# Designing a minibinder against a nucleoside diphosphate kinase

This site on nucleoside diphosphate kinase from Hyphomicrobiales poses a problem of mixed chemistry. Its helices and loops put greasy side chains close to charged ones and to exposed backbone. A binder has to cover the nonpolar surface while finding partners for any polar groups it shuts away from water.

The target: MSTERTFAMIKPDATRRHLVGQILEMAGAAGLHVRAMKRLRLDDQDASLMYAEHEGKPWLPEQIAYMTSGAVVAIVFEGQDAITRWRSLMGPTDHTKAPAGTIRNKFAISYRENSVHGSDSPEAAKREIPLFFASSEIA

The starting design, a 92-residue minibinder: QKLLKLLGNFPEKERKEAIKVYEESLKDPEIRKNLSKSVKDARIKMKKNPNLSPEGYLFKYLLKLKKEKDPKKKKTLKENVVASISIIKASQ

Predicted starting complex, target first:
């Protein structure tokens, strides 16, 4: 059994409040190890690429505006069942229903400003990781 | 090795579209003539804005190409697709 990689992103609401360190500590405690990380400022086109499968949806313009409103941190985590572990640690999108101990229970402000992103499947991780990280950037 | 395998981290539909655009674009002698310059320009752009990997840039240009109607701008986007794939191939 080999370890798994997932793509994660710390969103502008969390970076703005200086939560990156606390979120990374929670990930480490959950057995998720950073293999690549970069702080960046997405432009509208970068964000549109990230959400390309949702083109045309009425919520998309507001999501793009949110994701470009401040710095984000793109991350590759590695660990056993990393996709599932990270999503469990994140909590559900509705933070009012997020279990105690999850990132969204602790930090999320709203349904949109929900602090973190994670790949929802191995197929999503295979698409998202190489969009942001060349293989030489993943240690 | 086959270009489809090179992009094996991406969904099959996206890989096939990238390959189709690449192969059709290389039929244009002007794109082939400009390829060396297009690769140099792409490397400079990627260094100045490293938000995306070369693969990220490839798919960004493919999305723009789907929406573009101006033949001149379509040609520039095709040059960028070809340059991005050339950079990805070189980085194996």
């Amino acid at each position: 059994m080999s370890t798994e990689r997932t793509f994660a992103m710390i969103k502008p609401d969390a970076t703005r409040r200086h939560l990156v360190g606390q979120i990374l500590e929670m990930a480490g405690a959950a057995g998720l190890h950073v293999r690549a990380m970069k702080r960046l400022r997405l432009d509208d086109q970068d964000a549109s690429l990230m959400y390309a499968e949702h083109e045309g949806k009425p919520w998309l313009p507001e999501q793009i505006a949110y994701m470009t409103s401040g710095a984000v941190v793109a991350i590759v985590f590695e660990g056993q069942d990393a996709i599932t572990r990270w999503r469990s640690l994140m909590g559900p999108t509705d933070h009012t229903k997020a279990p105690a101990g999850t990132i969204r229970n602790k930090f999320a402000i709203s349904y949109r400003e929900n602090s973190v992103h994670g790949s929802d499947s191995p197929e999503a991780a295979k698409r998202e990781i190489p969009l942001f990280f060349a293989s030489s950037e993943i240690a | 090795q086959k270009l489809l395998k090179l992009l094996g981290n991406f969904p099959e539909k996206e890989r096939k579209e990238a390959i189709k655009v690449y192969e059709e674009s290389l039929k244009d002698p002007e794109i082939r003539k400009n390829l060396s310059k297009s690769v140099k320009d792409a490397r400079i752009k990627m260094k100045k804005n490293p938000n995306l990997s070369p693969e990220g840039y490839l798919f960004k240009y493919l999305l723009k190409l789907k929406k573009e109607k101006d033949p001149k701008k379509k040609k520039t986007l095709k040059e960028n697709v070809v340059a991005s794939i050339s950079i990805i191939k070189a980085s194996q």

Every structure here is computed, and every change in binding comes from a model's rating of the interface, with nothing measured. Each mutant is compared with the reference, the best design up to that point. Swaps are always in the binder.

1. L52F and K64L alter a loop leucine that rests on the target's D46, L49 and F132, and a helix 4 lysine that hydrogen-bonds to the target's Q45. Would this mutant bind less well than the reference? Prediction: yes, less well. The phenylalanine adds contact with the target's L131, but the new leucine only grazes Q45, and the salt bridge from binder K60 to target D43 disappears. The lost polar contacts may outweigh the extra packing.

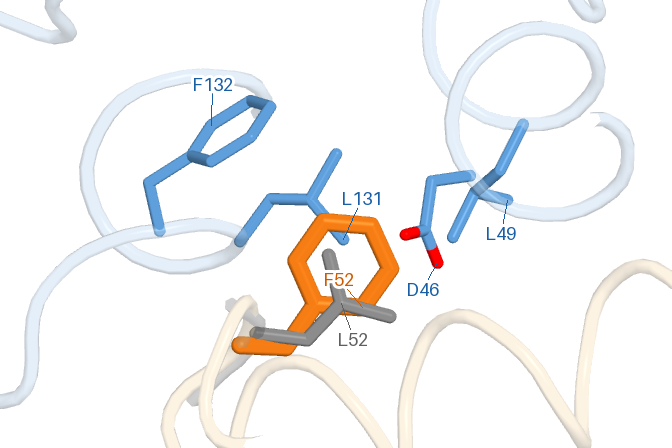
L52F beside target D46, L49, L131 and F132, with the old side chain gray, the new one orange and the target blue, as in all the close-ups. Only one of the repeated predictions is pictured each time, with dashes for its possible hydrogen bonds; the description keeps to bonds found in a majority of the models.

2. E55D and F59H both fall in helix 4, where the binder's E55 brushes target P130 and its F59 lies against target L49 and L131. Is the effect on affinity positive, negative or null? Prediction: strongly negative. The aspartate settles against P130, but the histidine loses L49, and binder K60 again parts from target D43. A polar ring may suit these leucines poorly, though either swap could be responsible.

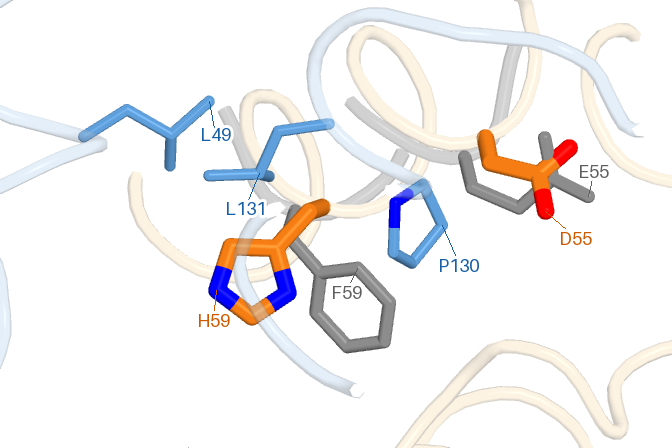
F59H and E55D with target L49, P130 and L131.

3. N51D comes paired with F59L. The binder's N51 touches target L40 and hydrogen-bonds to target D46 and the R41 backbone, while F59 covers the target's leucines. Does the mutant show enhanced affinity? Prediction: no, greatly diminished. The model finds no reliable way to dock it. Aspartate would put a negative charge beside D46, a plausible cause, though F59L may contribute.

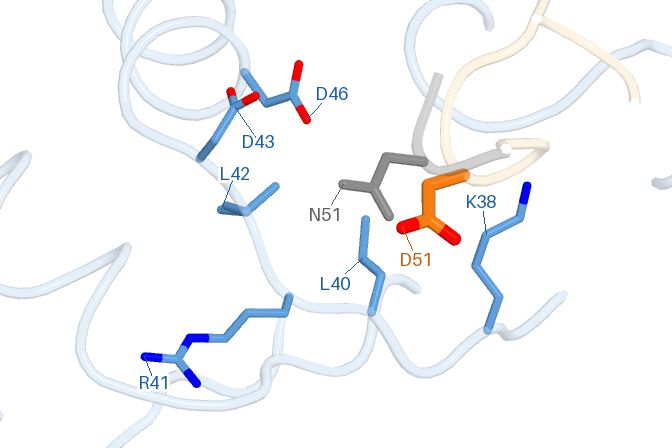
N51D among target K38, L40, R41, L42, D43 and D46.

4. Suppose L52R replaces the leucine that sits against target D46, L49 and F132. Would the binder become a poorer one? Prediction: yes, much poorer. No convincing complex emerges. Arginine might in principle pair with D46, but it probably brings its charge into a spot that is mostly nonpolar.

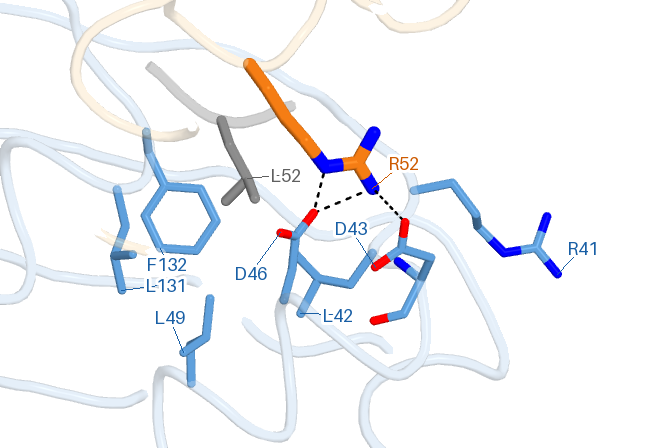
L52R with target R41, L42, D43, D46, L49, L131 and F132.

5. L52Y puts tyrosine against that same patch of target D46, L49 and F132. Would you keep this mutant or drop it? Prediction: drop it, as binding suffers badly. Its placement is uncertain, whereas the mutant carrying phenylalanine here still docks. That hints at trouble accommodating the hydroxyl group.

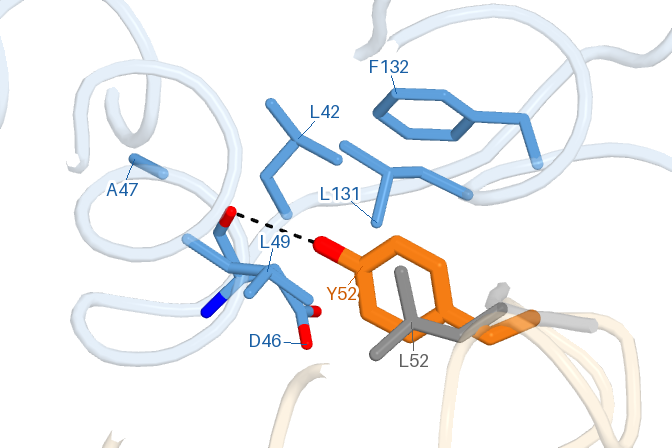
L52Y with target L42, D46, A47, L49, L131 and F132.

6. F10Y joins L52Y, so the loop phenylalanine touching target P130 and L131 changes along with the leucine. Would the pair bind less well than the reference? Prediction: yes, far less well. Again there is no trustworthy docked structure. L52Y does this alone, so all we learn about F10Y is that it offers no rescue.

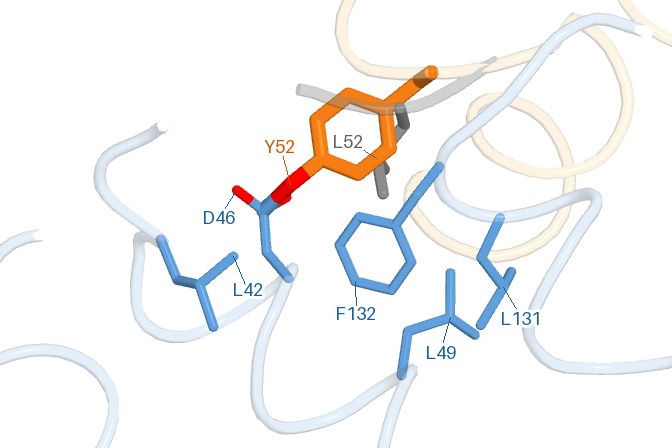
L52Y in the double mutant, with target L42, D46, L49, L131 and F132.

7. N9V and N51W replace loop asparagines, the first resting on target P130 and the second bonded to target D46 and the R41 backbone. Do they raise affinity, lower it or leave it alone? Prediction: they lower it sharply. The model cannot settle on a binding mode. Tryptophan is bulky and unlikely to reproduce the hydrogen bonds of N51, but the share due to N9V is unknown.

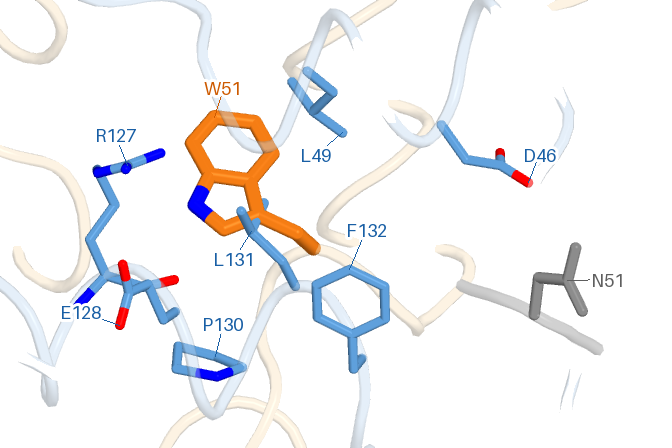
N51W, overlaid on the earlier design's pose, with target D46, L49, R127, E128, P130, L131 and F132.

8. L52Q trades the leucine beside target L49 and F132 for a neutral amide of similar size. Is affinity enhanced? Prediction: no, much diminished. This mutant also lacks a dependable pose. With little added bulk and no charge to blame, polarity looks like the problem.

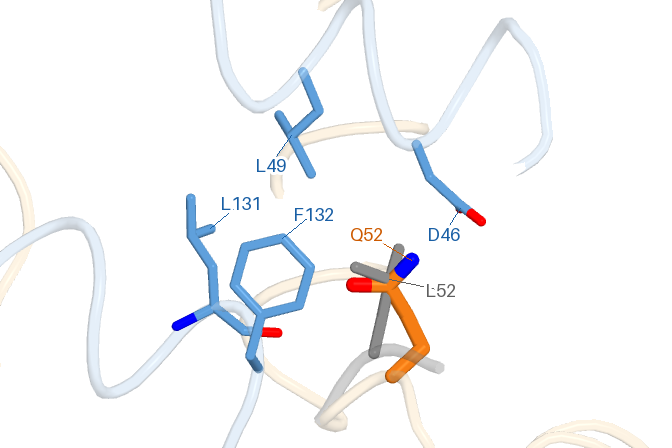
L52Q, overlaid on the earlier design's pose, with target D46, L49, L131 and F132.

9. Suppose K60M removes the helix 4 lysine that forms salt bridges with target D43 and D46 and leans on target Q45. Would that make a poorer binder? Prediction: no, a better one, and it becomes the reference. Methionine lies against Q45 and target L49, while binder L63 eases away from L49. Binder E55 now packs against target P130, and binder G56 makes a backbone hydrogen bond with that proline. Exposed salt bridges often earn little because water competes for the charges, so nonpolar contact and a closer fit plausibly outweigh them.

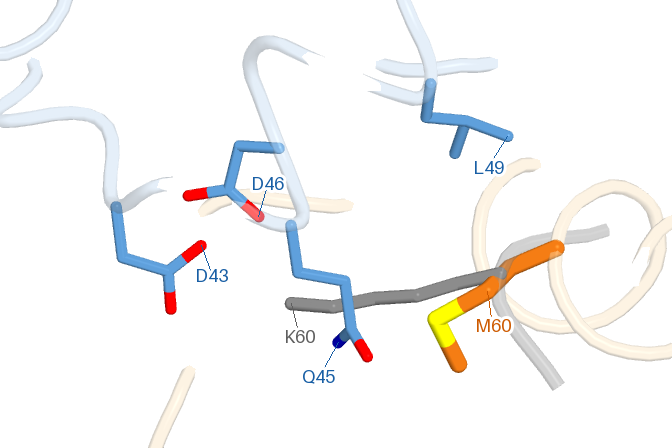
K60M with target D43, Q45, D46 and L49.

10. S53F and G56V enlarge small residues. The binder's S53 hydrogen-bonds to the backbone of target P130 and L131 and touches F133 and A134, while G56 bonds to the P130 backbone. Keep or drop? Prediction: drop, since binding falls steeply. No credible pose is found. Either larger side chain could hold the two backbones apart.

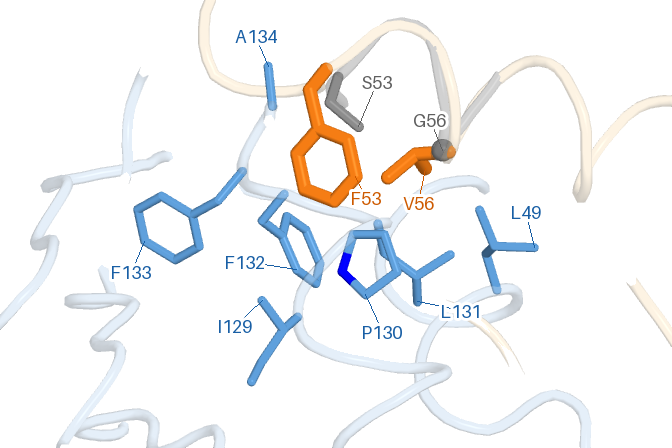
S53F and G56V, overlaid on the earlier design's pose, with target L49, I129, P130, L131, F132, F133 and A134.

11. F10M and F59M turn phenylalanines into methionines. In the reference, F10 touches target P130, and F59 touches target L49, R127 and L131. Would this mutant bind less well? Prediction: no, it would bind better, and both swaps carry forward with K60M. M59 fits against target P130 and L131, M10 only skims target K126 and P130, and the backbone of binder G8 gains a hydrogen bond to K126. Flexible side chains may let the binder seat more comfortably, although this mutant cannot divide the credit.

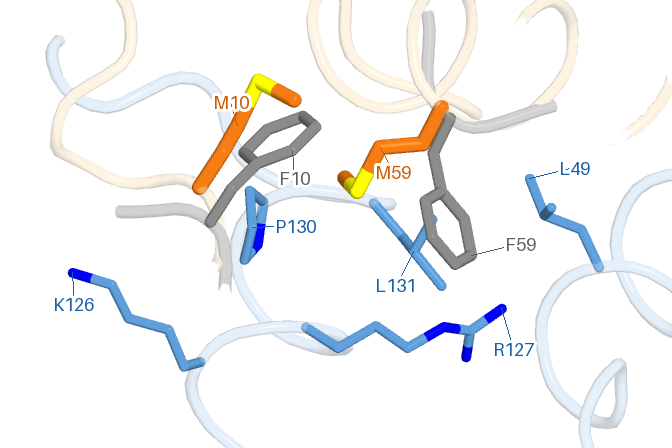
F59M and F10M with target L49, K126, R127, P130 and L131.

12. M59E places an acid where methionine meets target P130 and L131. Is its effect on affinity positive, negative or null? Prediction: negative, by a wide margin. The glutamate forms a salt bridge with target R127 and touches L49 and L131, but binder G8 and G56 lose their hydrogen bonds to the target. The new charge pair apparently cannot repay the cost of a carboxylate among leucines and a disturbed fit.

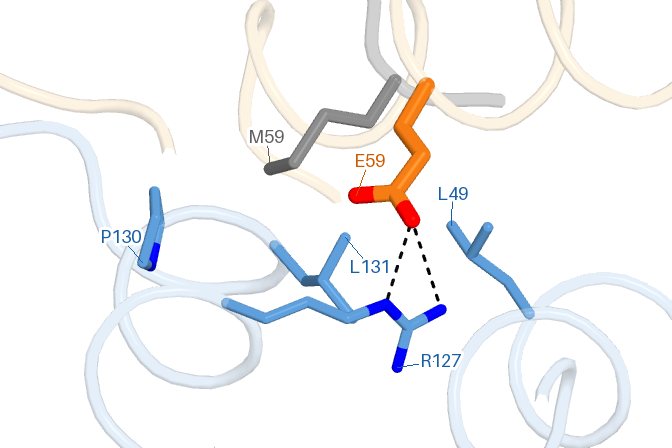
M59E with target L49, R127, P130 and L131.

13. L52H changes the leucine that now rests on target L49 and F132. Does affinity improve on the reference? Prediction: no, it drops a long way. The model has no firm placement for the binder. Histidine is both a ring and polar, which likely makes it a poor match for this greasy patch.

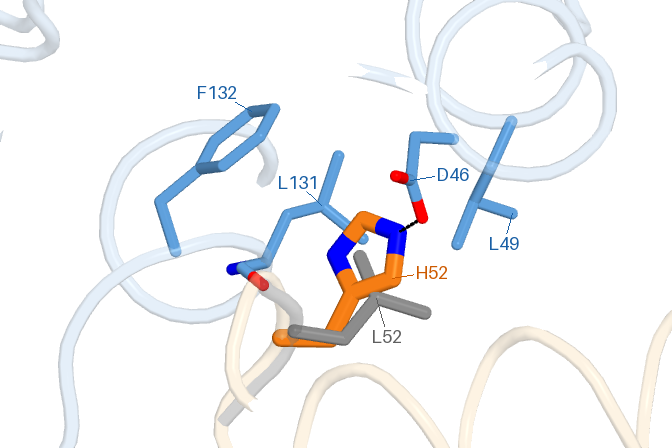
L52H with target D46, L49, L131 and F132.

14. Suppose S53I replaces the serine bonded to the backbone of target P130 and L131. Would the binder be poorer? Prediction: yes, far poorer. Isoleucine contacts target P130, F132, F133 and A134 and keeps the backbone-to-backbone bond with L131, while binder L52 also reaches L131. But the hydroxyl's hydrogen bonds vanish, as do those from binder G8 and G56 and the packing of binder E55 on P130. Extra nonpolar contact seems no substitute for a small side chain that satisfies the target's backbone.

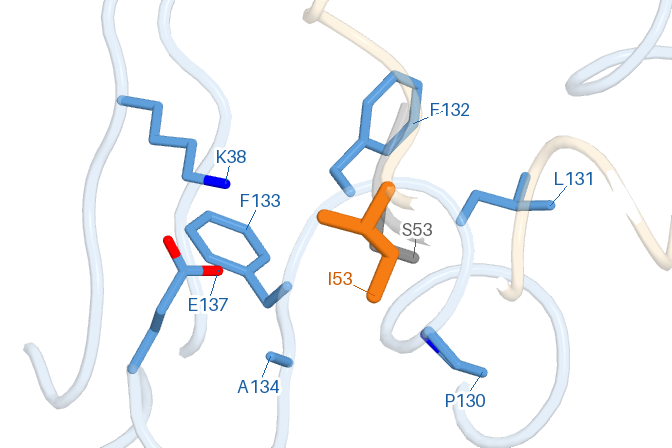
S53I with target K38, P130, L131, F132, F133, A134 and E137.

15. L52K and P54A alter the leucine on target L49 and F132 and a helix 4 proline that just reaches target A134. Would you keep this mutant? Prediction: no, drop it, because binding is much weaker. It yields no believable complex. Lysine fits the pattern of polar residues faring badly at 52, though losing the proline's rigidity could also matter.

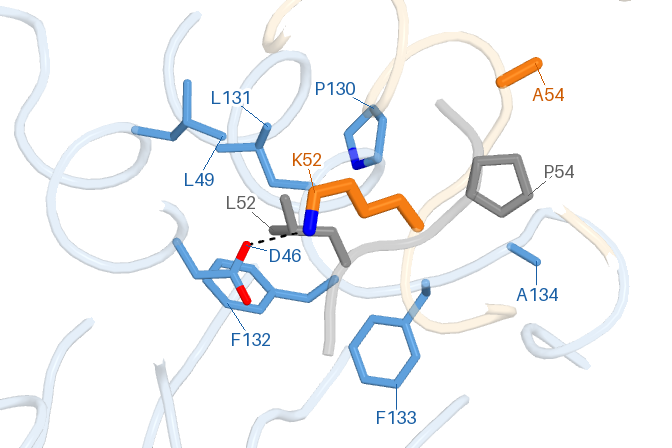
L52K and P54A with target D46, L49, P130, L131, F132, F133 and A134.

16. M59F restores the original ring in place of the methionine on target P130 and L131, with M10 still present. Would it bind less well than the reference? Prediction: yes, less well. Phenylalanine keeps L131 but loses P130, and the bond from binder G8 to target K126 goes too. This isolates a benefit from M59, perhaps because it bends to follow the surface. Whether M10 helps remains open.

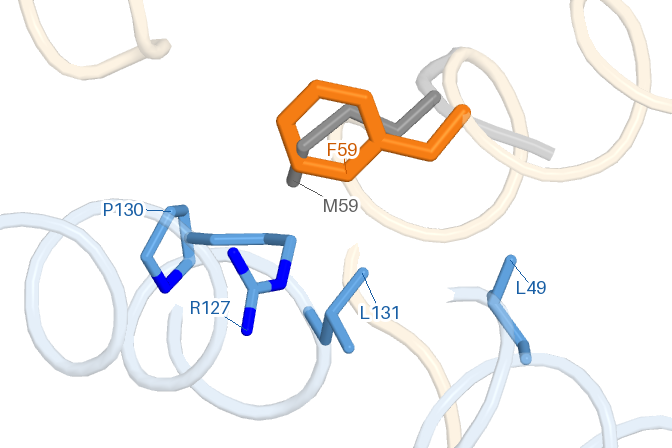
M59F with target L49, R127, P130 and L131.

17. S53A and M59R change the serine bonded to the backbone of target P130 and L131, and the methionine packed against them. Which way does affinity move, if at all? Prediction: a long way down. Alanine keeps the backbone-to-backbone bond but has no hydroxyl to offer. Arginine hydrogen-bonds to the backbone of target R127 while crowding its positive charge, and binder G8 lets go of target K126. Both the missing hydroxyl and the repulsion could contribute.

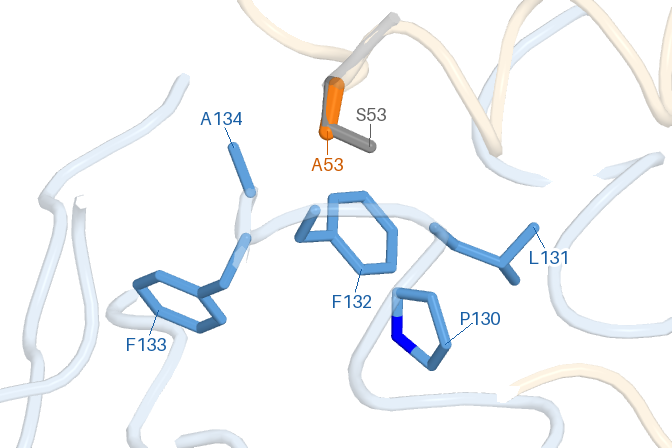
S53A with target P130, L131, F132, F133 and A134.

18. G56Q adds a side chain to the glycine whose backbone bonds to target P130. Is affinity enhanced over the reference? Prediction: no, severely diminished. The model cannot dock it with any assurance. Since this swap is made alone, it suggests that the helix passes too close to the target here to leave much room.

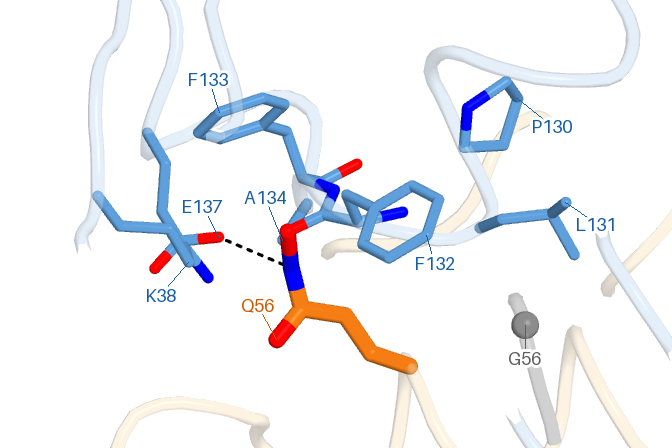
G56Q with target K38, P130, L131, F132, F133, A134 and E137.

19. Suppose L63F and K67M are present. The binder's L63 lightly touches target L49 and A52, and its K67 forms a salt bridge with the target's E55. Would this be a poorer binder? Prediction: yes, a poorer one. The ring packs against all of those target residues, but methionine gives up the salt bridge. Binder K64 leans onto target Q45, while the binder's own E55 and G56 lose their contacts with target P130. Gaining contact at one end of helix 4 may cost the fit at the other.

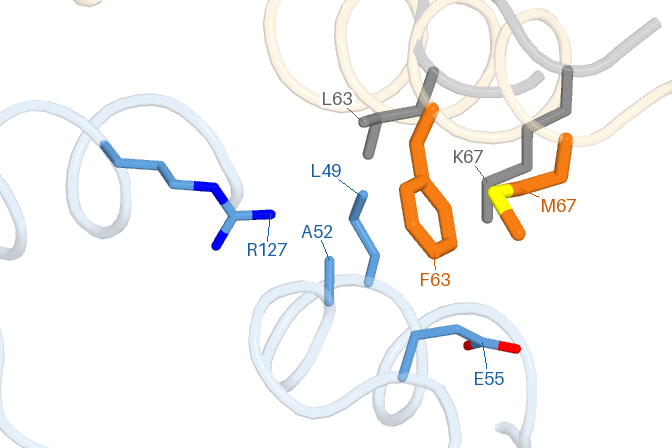
L63F and K67M with target L49, A52, E55 and R127.

The best design overall is mutant 11, which carries F10M, F59M and K60M. It is predicted to bind far better than the start, with a confidently modelled interface.

Its sequence: QKLLKLLGNMPEKERKEAIKVYEESLKDPEIRKNLSKSVKDARIKMKKNPNLSPEGYLMMYLLKLKKEKDPKKKKTLKENVVASISIIKASQ

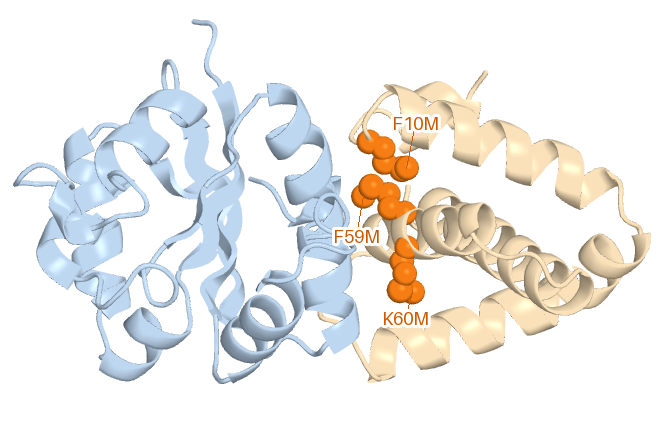
The whole final complex, with the target pale blue, the binder pale orange and the side chains that differ from the start as orange spheres.

So what does this target want? The predictions favor an interface carried by the binder's loop at 51 to 53 and the helix that follows. N51 supplies a neutral amide for target D46 and the R41 backbone, though it is only ever swapped in company. Position 52 needs a compact nonpolar side chain against target L49 and F132, with leucine the best tried. Serine at 53 and glycine at 56 allow close hydrogen bonding to the target's backbone around P130 and L131.

Methionine is favored at 59, against target P130 and L131, and at 60, against target Q45 and L49. At the edges, binder G8 bonds to target K126, K64 to target Q45 and K67 to target E55, though the worth of each is not isolated.

The predictions argue against polar or aromatic residues at 52, bulk at 53 or 56, and charge at 59. A new salt bridge or extra packing is not expected to help if it comes at the cost of the close backbone fit around the target's P130.